User: The target is a metalloregulator ArsR/SmtB family transcription factor.

Target sequence: MENVKILKALAHPTRLHILSLLKSPAQSFTACNNLDKDAVGICVQEMTIVLNISQSTTSQHLSILHDAGLLTSTKIGKYTYFKRNETIIQQFADFVSKEI

Starting minibinder: SEDLVKKLNAIRLVWIVAIQLYNVEQYLKEGKGTPEERKAAKALKKKLAKTLKNYLLGPGGVAKNFTKKELKMLAKAAGDFSDEEIEKFLAPND

This is the structural model for those sequences.
Amino acid sequence: MENVKILKALAHPTRLHILSLLKSPAQSFTACNNLDKDAVGICVQEMTIVLNISQSTTSQHLSILHDAGLLTSTKIGKYTYFKRNETIIQQFADFVSKEI
Amino acid sequence: SEDLVKKLNAIRLVWIVAIQLYNVEQYLKEGKGTPEERKAAKALKKKLAKTLKNYLLGPGGVAKNFTKKELKMLAKAAGDFSDEEIEKFLAPND
Repeated sequence: MENVKILKALAHPTRLHILSLLKSPAQSFTACNNLDKDAVGICVQEMTIVLNISQSTTSQHLSILHDAGLLTSTKIGKYTYFKRNETIIQQFADFVSKEI
Repeated sequence: SEDLVKKLNAIRLVWIVAIQLYNVEQYLKEGKGTPEERKAAKALKKKLAKTLKNYLLGPGGVAKNFTKKELKMLAKAAGDFSDEEIEKFLAPND
């Protein structure tokens, strides 16, 4: 059930690209190259610029990934930040390795 | 052309980072949030300041694309630039 929702969320090239950018951000987000677990991630506006698409489209993709559990979000003031949910991603990788 | 796109993106991101620095500073001044939320906000402030320094002064940096007045505003917004870093911002380019 959760794994089908994850598969649907991953079935878009932009959403795969977002996850890749958030894994190794140094090439795209210069100062986002640390793996600090306390870091809150990237705001919608920063991701929009890097993806070079509309903010509404960026927000929709981030929401789809978040609703599938692949991202976590943190709101600080007026900004919402997204980062990878490494626990869920690892659980999904284990599922793929064992069941597919 | 990829270098030009990266430079233009850096210029756009400088202002977005500066606005986020203002937002996080106001958040911290308000004293709202749990200890964990405030810890995350302090970590974000440090990351944003480092990001701003990198876009301005790092490899391919874009400090020269801003006026001296704008650079003073950006340095003040970050609140975490050394005197040497501020001097580098404000050094005459011309």

Reply: All structures and binding changes here are predictions from modelled interfaces, not measurements.

User: What does Asn23→Phe + Asn54→Ser do to the binder?

Reply: Computed binding goes down sharply, and the mutant cannot be placed reliably on the target. In the starting design, our template, Asn23 on helix 1 hydrogen-bonds to the backbone of target Ile76 and Lys78. Phenylalanine cannot make those bonds, which probably matters more than changing Asn54, a helix 2 residue with no stable contact.

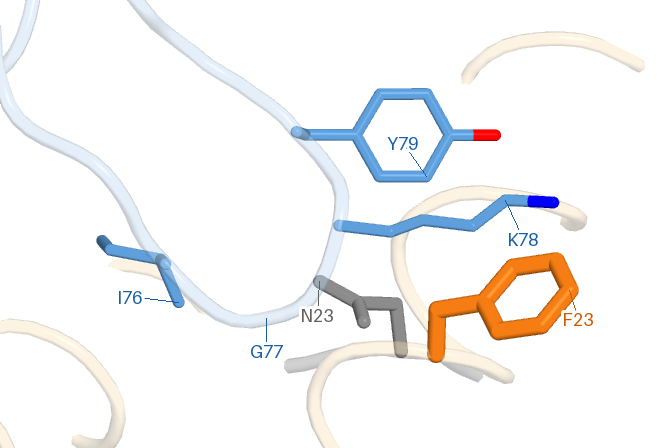
Asn23→Phe beside target Ile76, Gly77, Lys78 and Tyr79, with the old side chain gray, the new one orange and target residues blue. These views use one predicted model apiece and draw its polar contacts as dashes; the text counts only contacts that most of the models share.

User: And Val17→Tyr + Ala41→Lys?

Reply: Computed binding goes far down, with no dependable placement. Binder Val17 only grazes target Glu46, while Ala41 rests against target Ile76. Both replacements are much larger, so crowding is plausible, especially with a charged lysine beside that hydrophobic isoleucine.

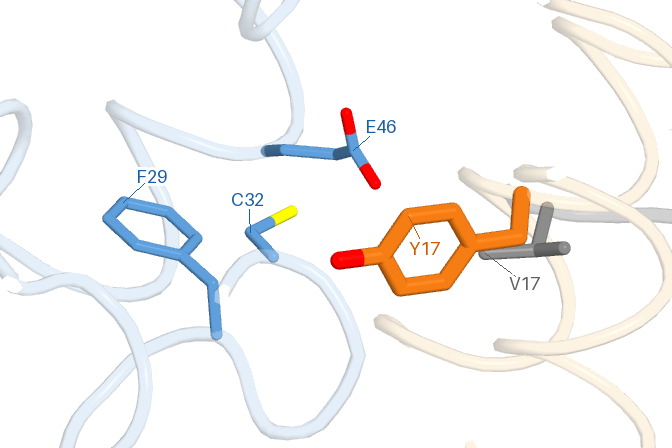
Val17→Tyr overlaid on the template's pose, near target Phe29, Cys32 and Glu46.

User: What about Ile16→Val + Tyr27→Phe + Ala40→Leu + Lys47→Tyr?

Reply: Computed binding goes up, and this mutant becomes the template. Val16 keeps the contacts with target Gln45 and Ile49, and Phe27 adds target Gly77 to Ile76. Leu40 settles against target Val40, which alanine hardly reached, and position 47 moves from target Cys32 to Asp38. The binder's unchanged Tyr55 also gains a backbone hydrogen bond to target Phe29. Better hydrophobic fit may help, but no single swap can be credited.

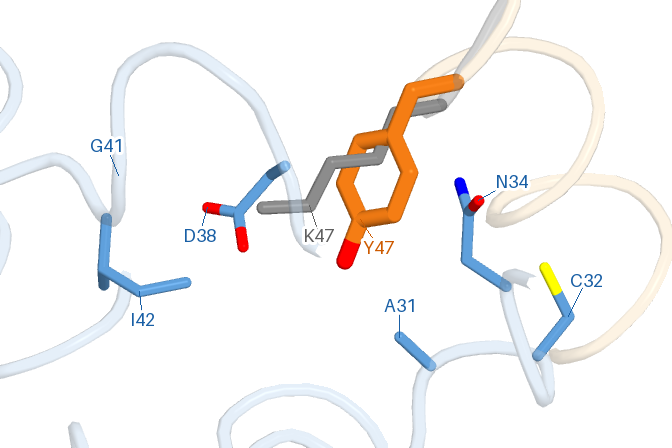
Lys47→Tyr near target Ala31, Cys32, Asn34 and Asp38.

User: How does Asn9→Thr + Asn54→Pro compare with that template?

Reply: Computed binding goes down. Thr9 only brushes target Ile49, where asparagine made fuller contact, and Pro54 gives up the contact Asn54 now has with target Cys32. Proline may distort helix 2, which would fit binder Tyr55 leaving target Phe29 and binder Leu44 leaving target Ile76.

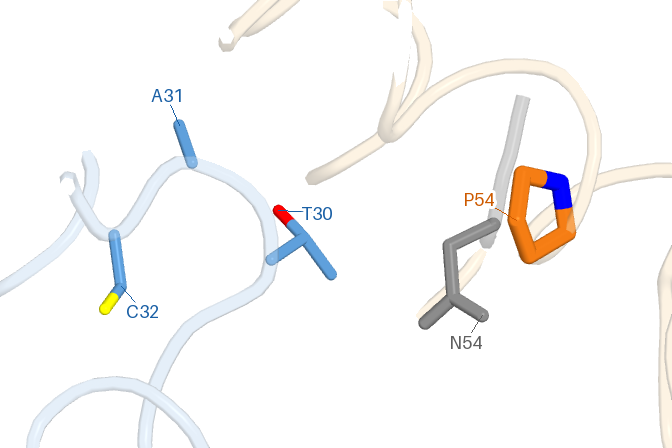
Asn54→Pro near target Thr30, Ala31 and Cys32.

User: Suppose we make Leu13→Asn + Asn23→Ala + Tyr47→Lys + Gly60→Asp.

Reply: Computed binding goes down steeply, and the complex becomes uncertain. The mutant replaces Leu13, which lies against target Glu46 and Ile49, removes Asn23's hydrogen-bonding amide, and drops the Tyr47 ring beside target Asp38. Any of these could hurt. Binder Gly60 is in a loop with no lasting target contact.

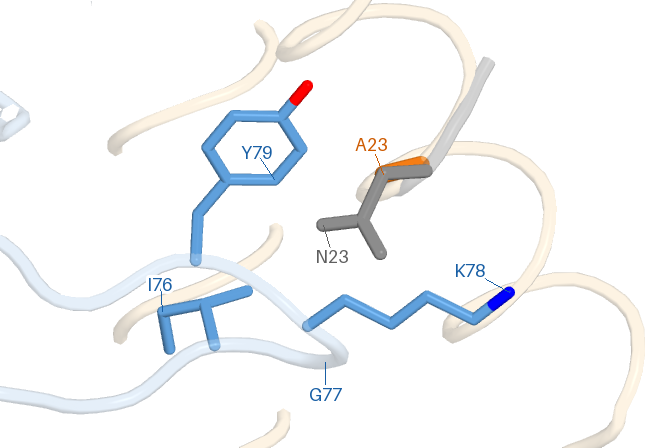
Asn23→Ala overlaid on the template's pose, beside target Ile76 through Tyr79.

User: What happens with Gln20→Tyr + Asn54→Trp?

Reply: Computed binding goes down a long way, leaving no trustworthy pose. Binder Gln20 fits among target Cys43, Tyr79 and Tyr81, and hydrogen-bonds to target Glu46 and Tyr81. A rigid ring probably cannot reproduce that arrangement, and tryptophan adds considerable bulk near target Cys32.

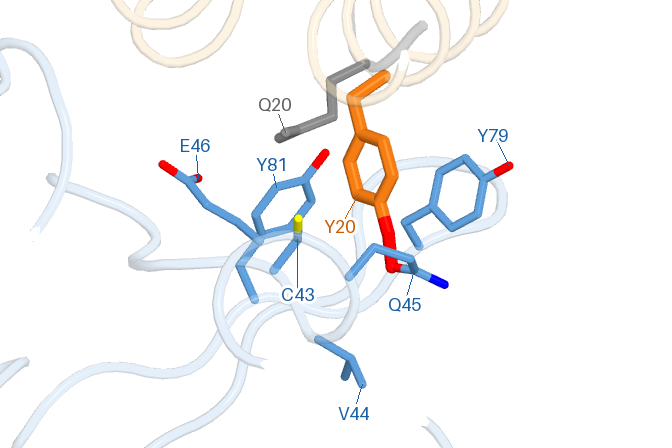
Gln20→Tyr among target Cys43, Glu46, Tyr79 and Tyr81.

User: And Leu13→Tyr + Val17→Ala + Gln20→Asn + Tyr55→Glu?

Reply: Here computed binding goes down. Tyr13 keeps leucine's contacts and adds target Thr30, but the other swaps give ground. The shorter Asn20 still bonds to target Tyr81 yet loses Cys43 and Glu46, Glu55 loses target Phe29, and Ala17 no longer skims target Glu46. Binder Leu44 also leaves target Ile76. These losses may add up.

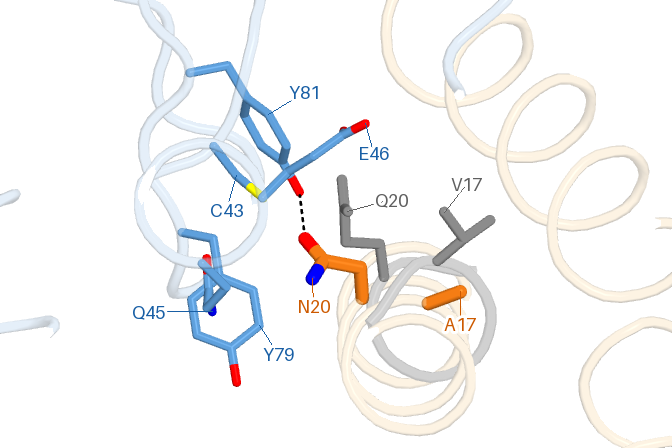
Gln20→Asn and Val17→Ala near target Cys43, Glu46, Tyr79 and Tyr81.

User: What comes of Leu13→Asp + Asn23→Pro?

Reply: Computed binding goes down heavily, and the binder's position is unresolved. Aspartate brings a negative charge to where leucine met target Glu46, also negative, and hydrophobic Ile49. Proline removes the side-chain bonds to the target backbone and may kink helix 1.

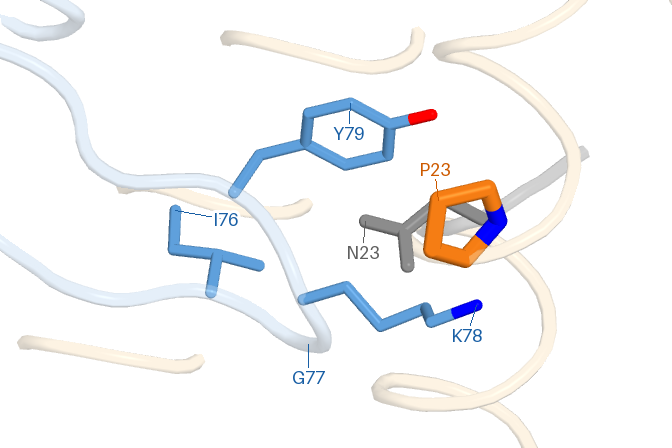
Asn23→Pro beside target Ile76, Gly77, Lys78 and Tyr79.

User: How about Arg12→Lys + Glu37→Arg?

Reply: Computed binding goes down sharply, with no reliable complex. Binder Arg12 leans on target Ile49, and Glu37 just grazes target Ile76. The first swap keeps its charge and the second reverses it, but these modest contacts do not explain so large a fall.

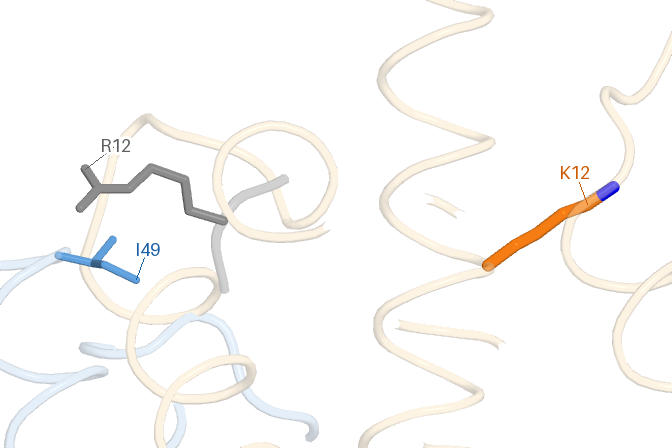
Arg12→Lys overlaid on the template's pose, beside target Ile49.

User: What does Gln20→Val + Val24→Ile + Tyr47→Thr + Asn54→Phe give?

Reply: It sends computed binding far down and leaves the pose in doubt. Val20 cannot supply glutamine's hydrogen bonds to target Glu46 and Tyr81, a likely cost. The other swaps add bulk near target Ile76 and Cys32 and remove the ring beside target Asp38, so the blame cannot be separated.

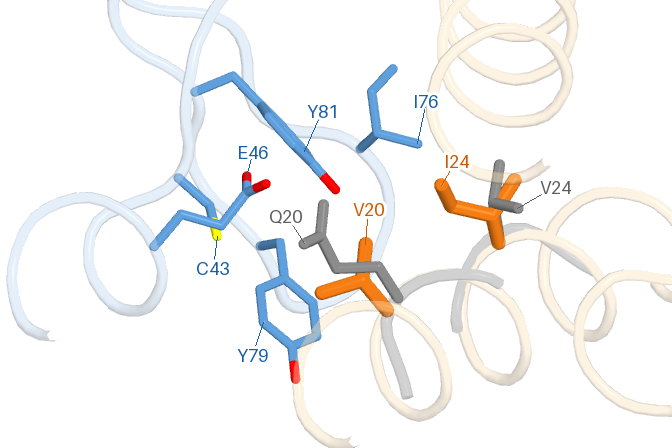
Gln20→Val and Val24→Ile overlaid on the template's pose, near target Glu46, Ile76, Tyr79 and Tyr81.

User: And Asn23→His + Leu44→Phe + Asn54→Asp + Tyr55→Val?

Reply: Computed binding goes down greatly, without a credible placement. Histidine can hydrogen-bond, but its geometry differs from asparagine's. Binder Leu44 nestles among target Val40, Ile76 and Tyr81, where phenylalanine may not fit. The mutant also puts a charge near target Cys32 and removes the ring that meets target Phe29 and Thr30.

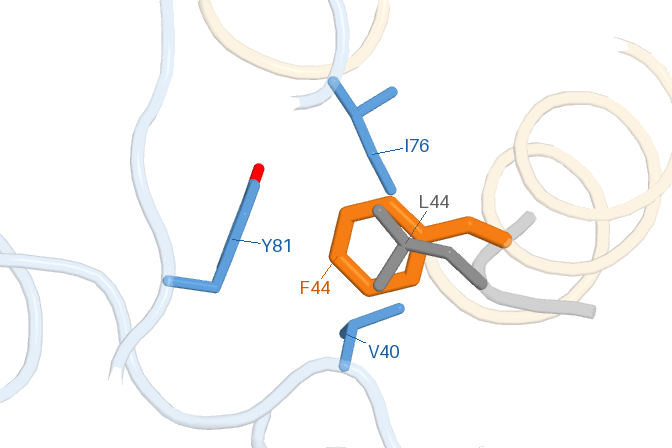
Leu44→Phe among target Val40, Ile76 and Tyr81.

User: What is the effect of Val24→Tyr + Phe27→Gln?

Reply: Computed binding goes down markedly, and no pose is convincing. Binder Phe27 covers target Ile76 and Gly77, while Val24 lies at the edge of Ile76. Glutamine probably makes a poorer cover for this nonpolar surface, and tyrosine may crowd it.

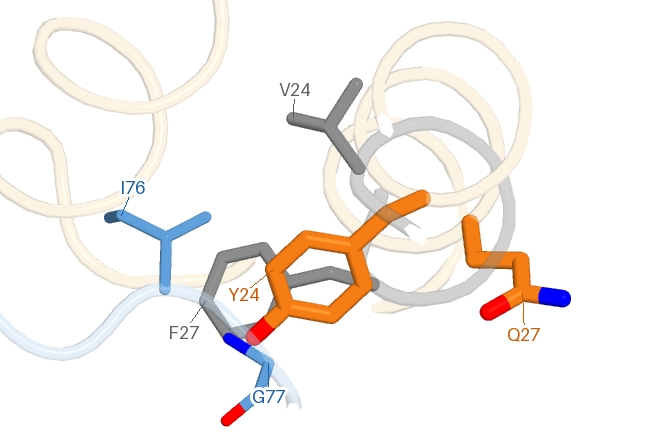
Phe27→Gln and Val24→Tyr overlaid on the template's pose, near target Ile76 and Gly77.

User: How does Leu13→Met + Tyr55→Arg fare?

Reply: Computed binding goes up, making this the new template. Met13 meets target Glu46 and Ile49 as leucine did, and binder Leu40 gains target Asp38. Arg55, however, loses tyrosine's hydrogen bond and only skims target Ser28 and Phe29. Flexible methionine may fit more comfortably, but the contacts do not clearly account for the gain.

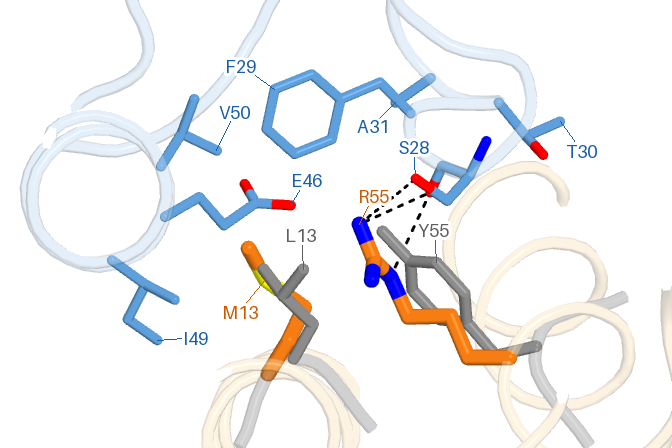
Leu13→Met and Tyr55→Arg near target Ser28, Phe29, Glu46 and Ile49.

User: What about Phe27→Arg + Leu40→Met?

Reply: Computed binding goes down steeply, and the binding mode is unclear. Arginine replaces the ring on target Ile76 with a charged group, and methionine changes the shape against target Asp38 and Val40. The earlier Gln27 mutant also fell, suggesting a preference for a ring here, though neither swap was made alone.

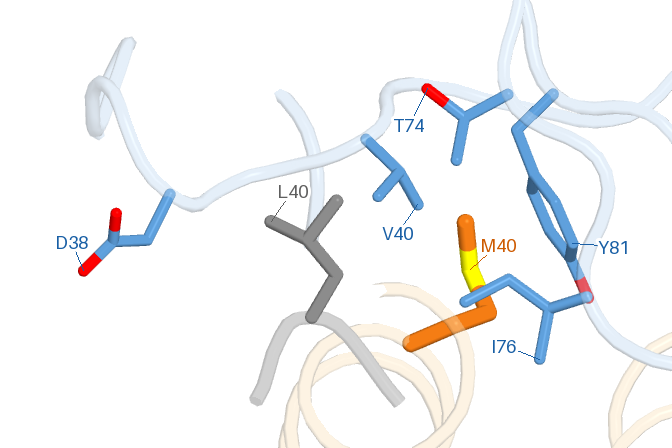
Leu40→Met overlaid on the template's pose, near target Asp38, Val40 and Ile76.

User: And Met13→Asn + Tyr47→Lys?

Reply: Computed binding goes far down, and the binder shifts. Asn13 abandons target Glu46 and Ile49 for Ala31. Tyr47 lies against target Thr30 and Ala31 in this template, whereas Lys47 bonds to the backbone of target Asn34. Binder Arg55 gains a hydrogen bond, but Val16, Leu40 and Leu44 all lose contacts. The new polar bonds apparently cannot replace the lost packing.

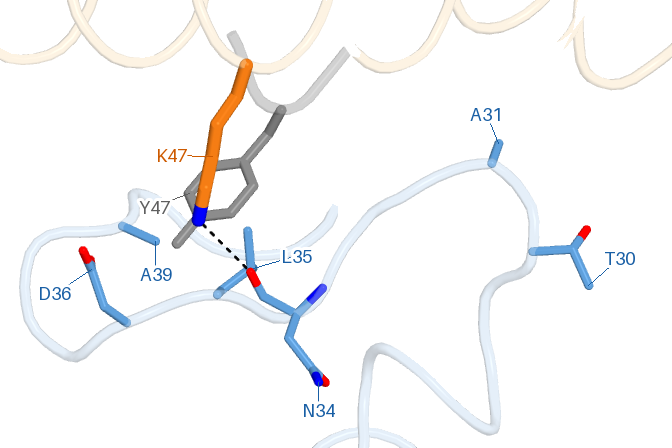
Tyr47→Lys near target Thr30, Ala31, Asn34 and Leu35.

User: What happens with Met13→Phe + Val17→Ala?

Reply: Computed binding holds about level, so the template stays. Phe13 keeps methionine's partners and adds target Phe29 and Val50, while Ala17 loses a faint touch on target Glu46. Binder Lys50 and Asn54 gain contacts, and Leu40 loses target Asp38. Position 13 seems to have room for a ring, though the extra contacts bring no net benefit.

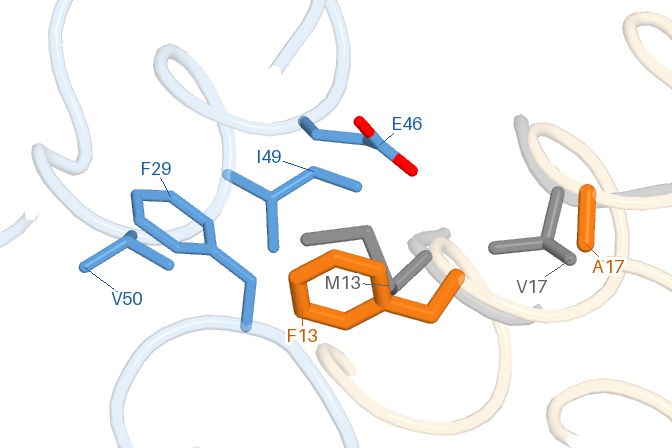
Met13→Phe and Val17→Ala near target Phe29, Glu46, Ile49 and Val50.

User: How about Ile19→Asp + Thr51→Ser?

Reply: Computed binding goes up, and both swaps join the template. Binder Ile19 simply rested against target Tyr79. Asp19 keeps that contact, hydrogen-bonds to the tyrosine and forms a salt bridge with target Lys78. This pairing is the likely source of the gain, although it is not isolated. Position 51 touches the target only lightly either way, and binder Phe27 loses target Gly77.

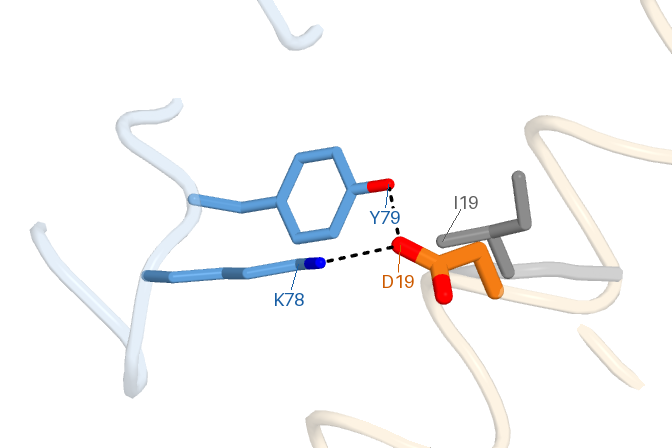
Ile19→Asp beside target Lys78 and Tyr79.

User: What does Gly60→Asn + Phe89→Ile do?

Reply: Computed binding is essentially unchanged, and neither swap is kept. Binder position 60 is in a loop and 89 is on helix 4, and neither engages the target steadily before or after.

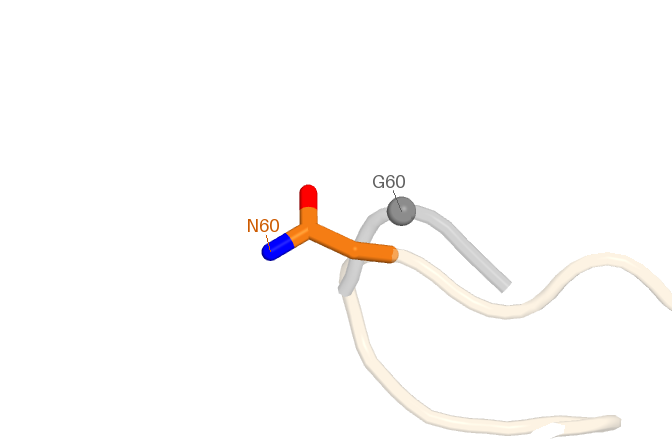
Gly60→Asn, with no target residue close enough to draw.

User: And Gln20→Glu + Glu37→Asp?

Reply: Computed binding stays about the same, as does the template. Glu20 preserves glutamine's contact with target Tyr79 and hydrogen bond to Tyr81. It also reaches target Cys43 and Glu46, but repulsion from the latter may offset any benefit. Asp37 grazes target Ile76 as glutamate did.

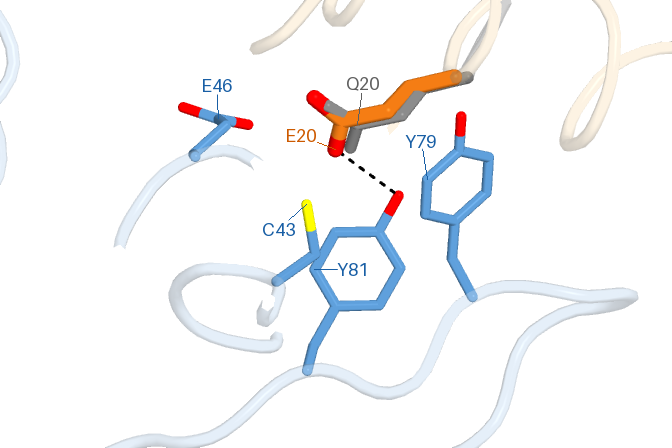
Gln20→Glu among target Cys43, Glu46, Tyr79 and Tyr81.

User: Which design comes out best overall?

Reply: The template carrying Leu13→Met + Ile16→Val + Ile19→Asp + Tyr27→Phe + Ala40→Leu + Lys47→Tyr + Thr51→Ser + Tyr55→Arg. Its computed binding is far above the start's, and its interface is modelled with confidence.

Its sequence: SEDLVKKLNAIRMVWVVADQLYNVEQFLKEGKGTPEERKLAKALKKYLAKSLKNRLLGPGGVAKNFTKKELKMLAKAAGDFSDEEIEKFLAPND

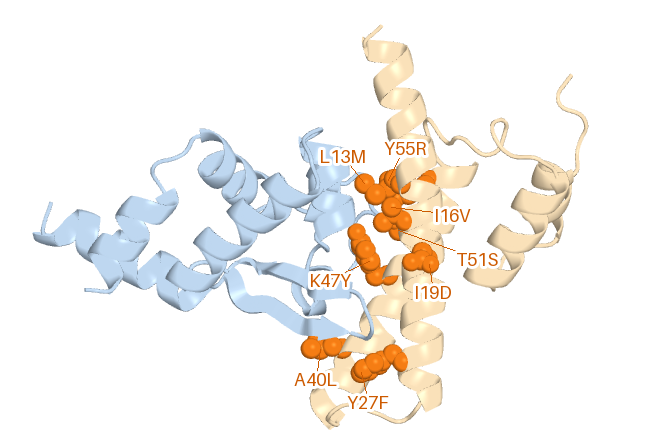
The final complex, with the target pale blue, the binder pale orange and side chains that differ from the start as orange spheres.

User: What does this target want from a binder?

Reply: The predictions favor hydrophobic cover on two patches with well-placed polar groups between them, though every mutant combines swaps, so individual roles are inferred. Around target Ile49, they favor methionine or phenylalanine at binder position 13, supported by Asn9, Arg12 and Val16. Around target Val40, Ile76 and Tyr81, they favor binder Phe27, Leu40, a small Ala41 and Leu44.

For the polar groups, they favor binder Asn23 bonding to the target backbone at Ile76 and Lys78, glutamine or glutamate at 20 reaching target Tyr81, and Asp19 pairing with target Lys78 and Tyr79. In the final model, binder Tyr47, Lys50, Asn54 and Arg55 also hold the target stretch from Phe29 to Leu35, with Arg55 now hydrogen-bonding to Phe29 and Thr30.

The predictions argue against replacing binder Asn23, small polar residues at 13, tyrosine or valine at 20, losing the ring at 27, extra bulk at 41 or 44, and proline within either contacting helix.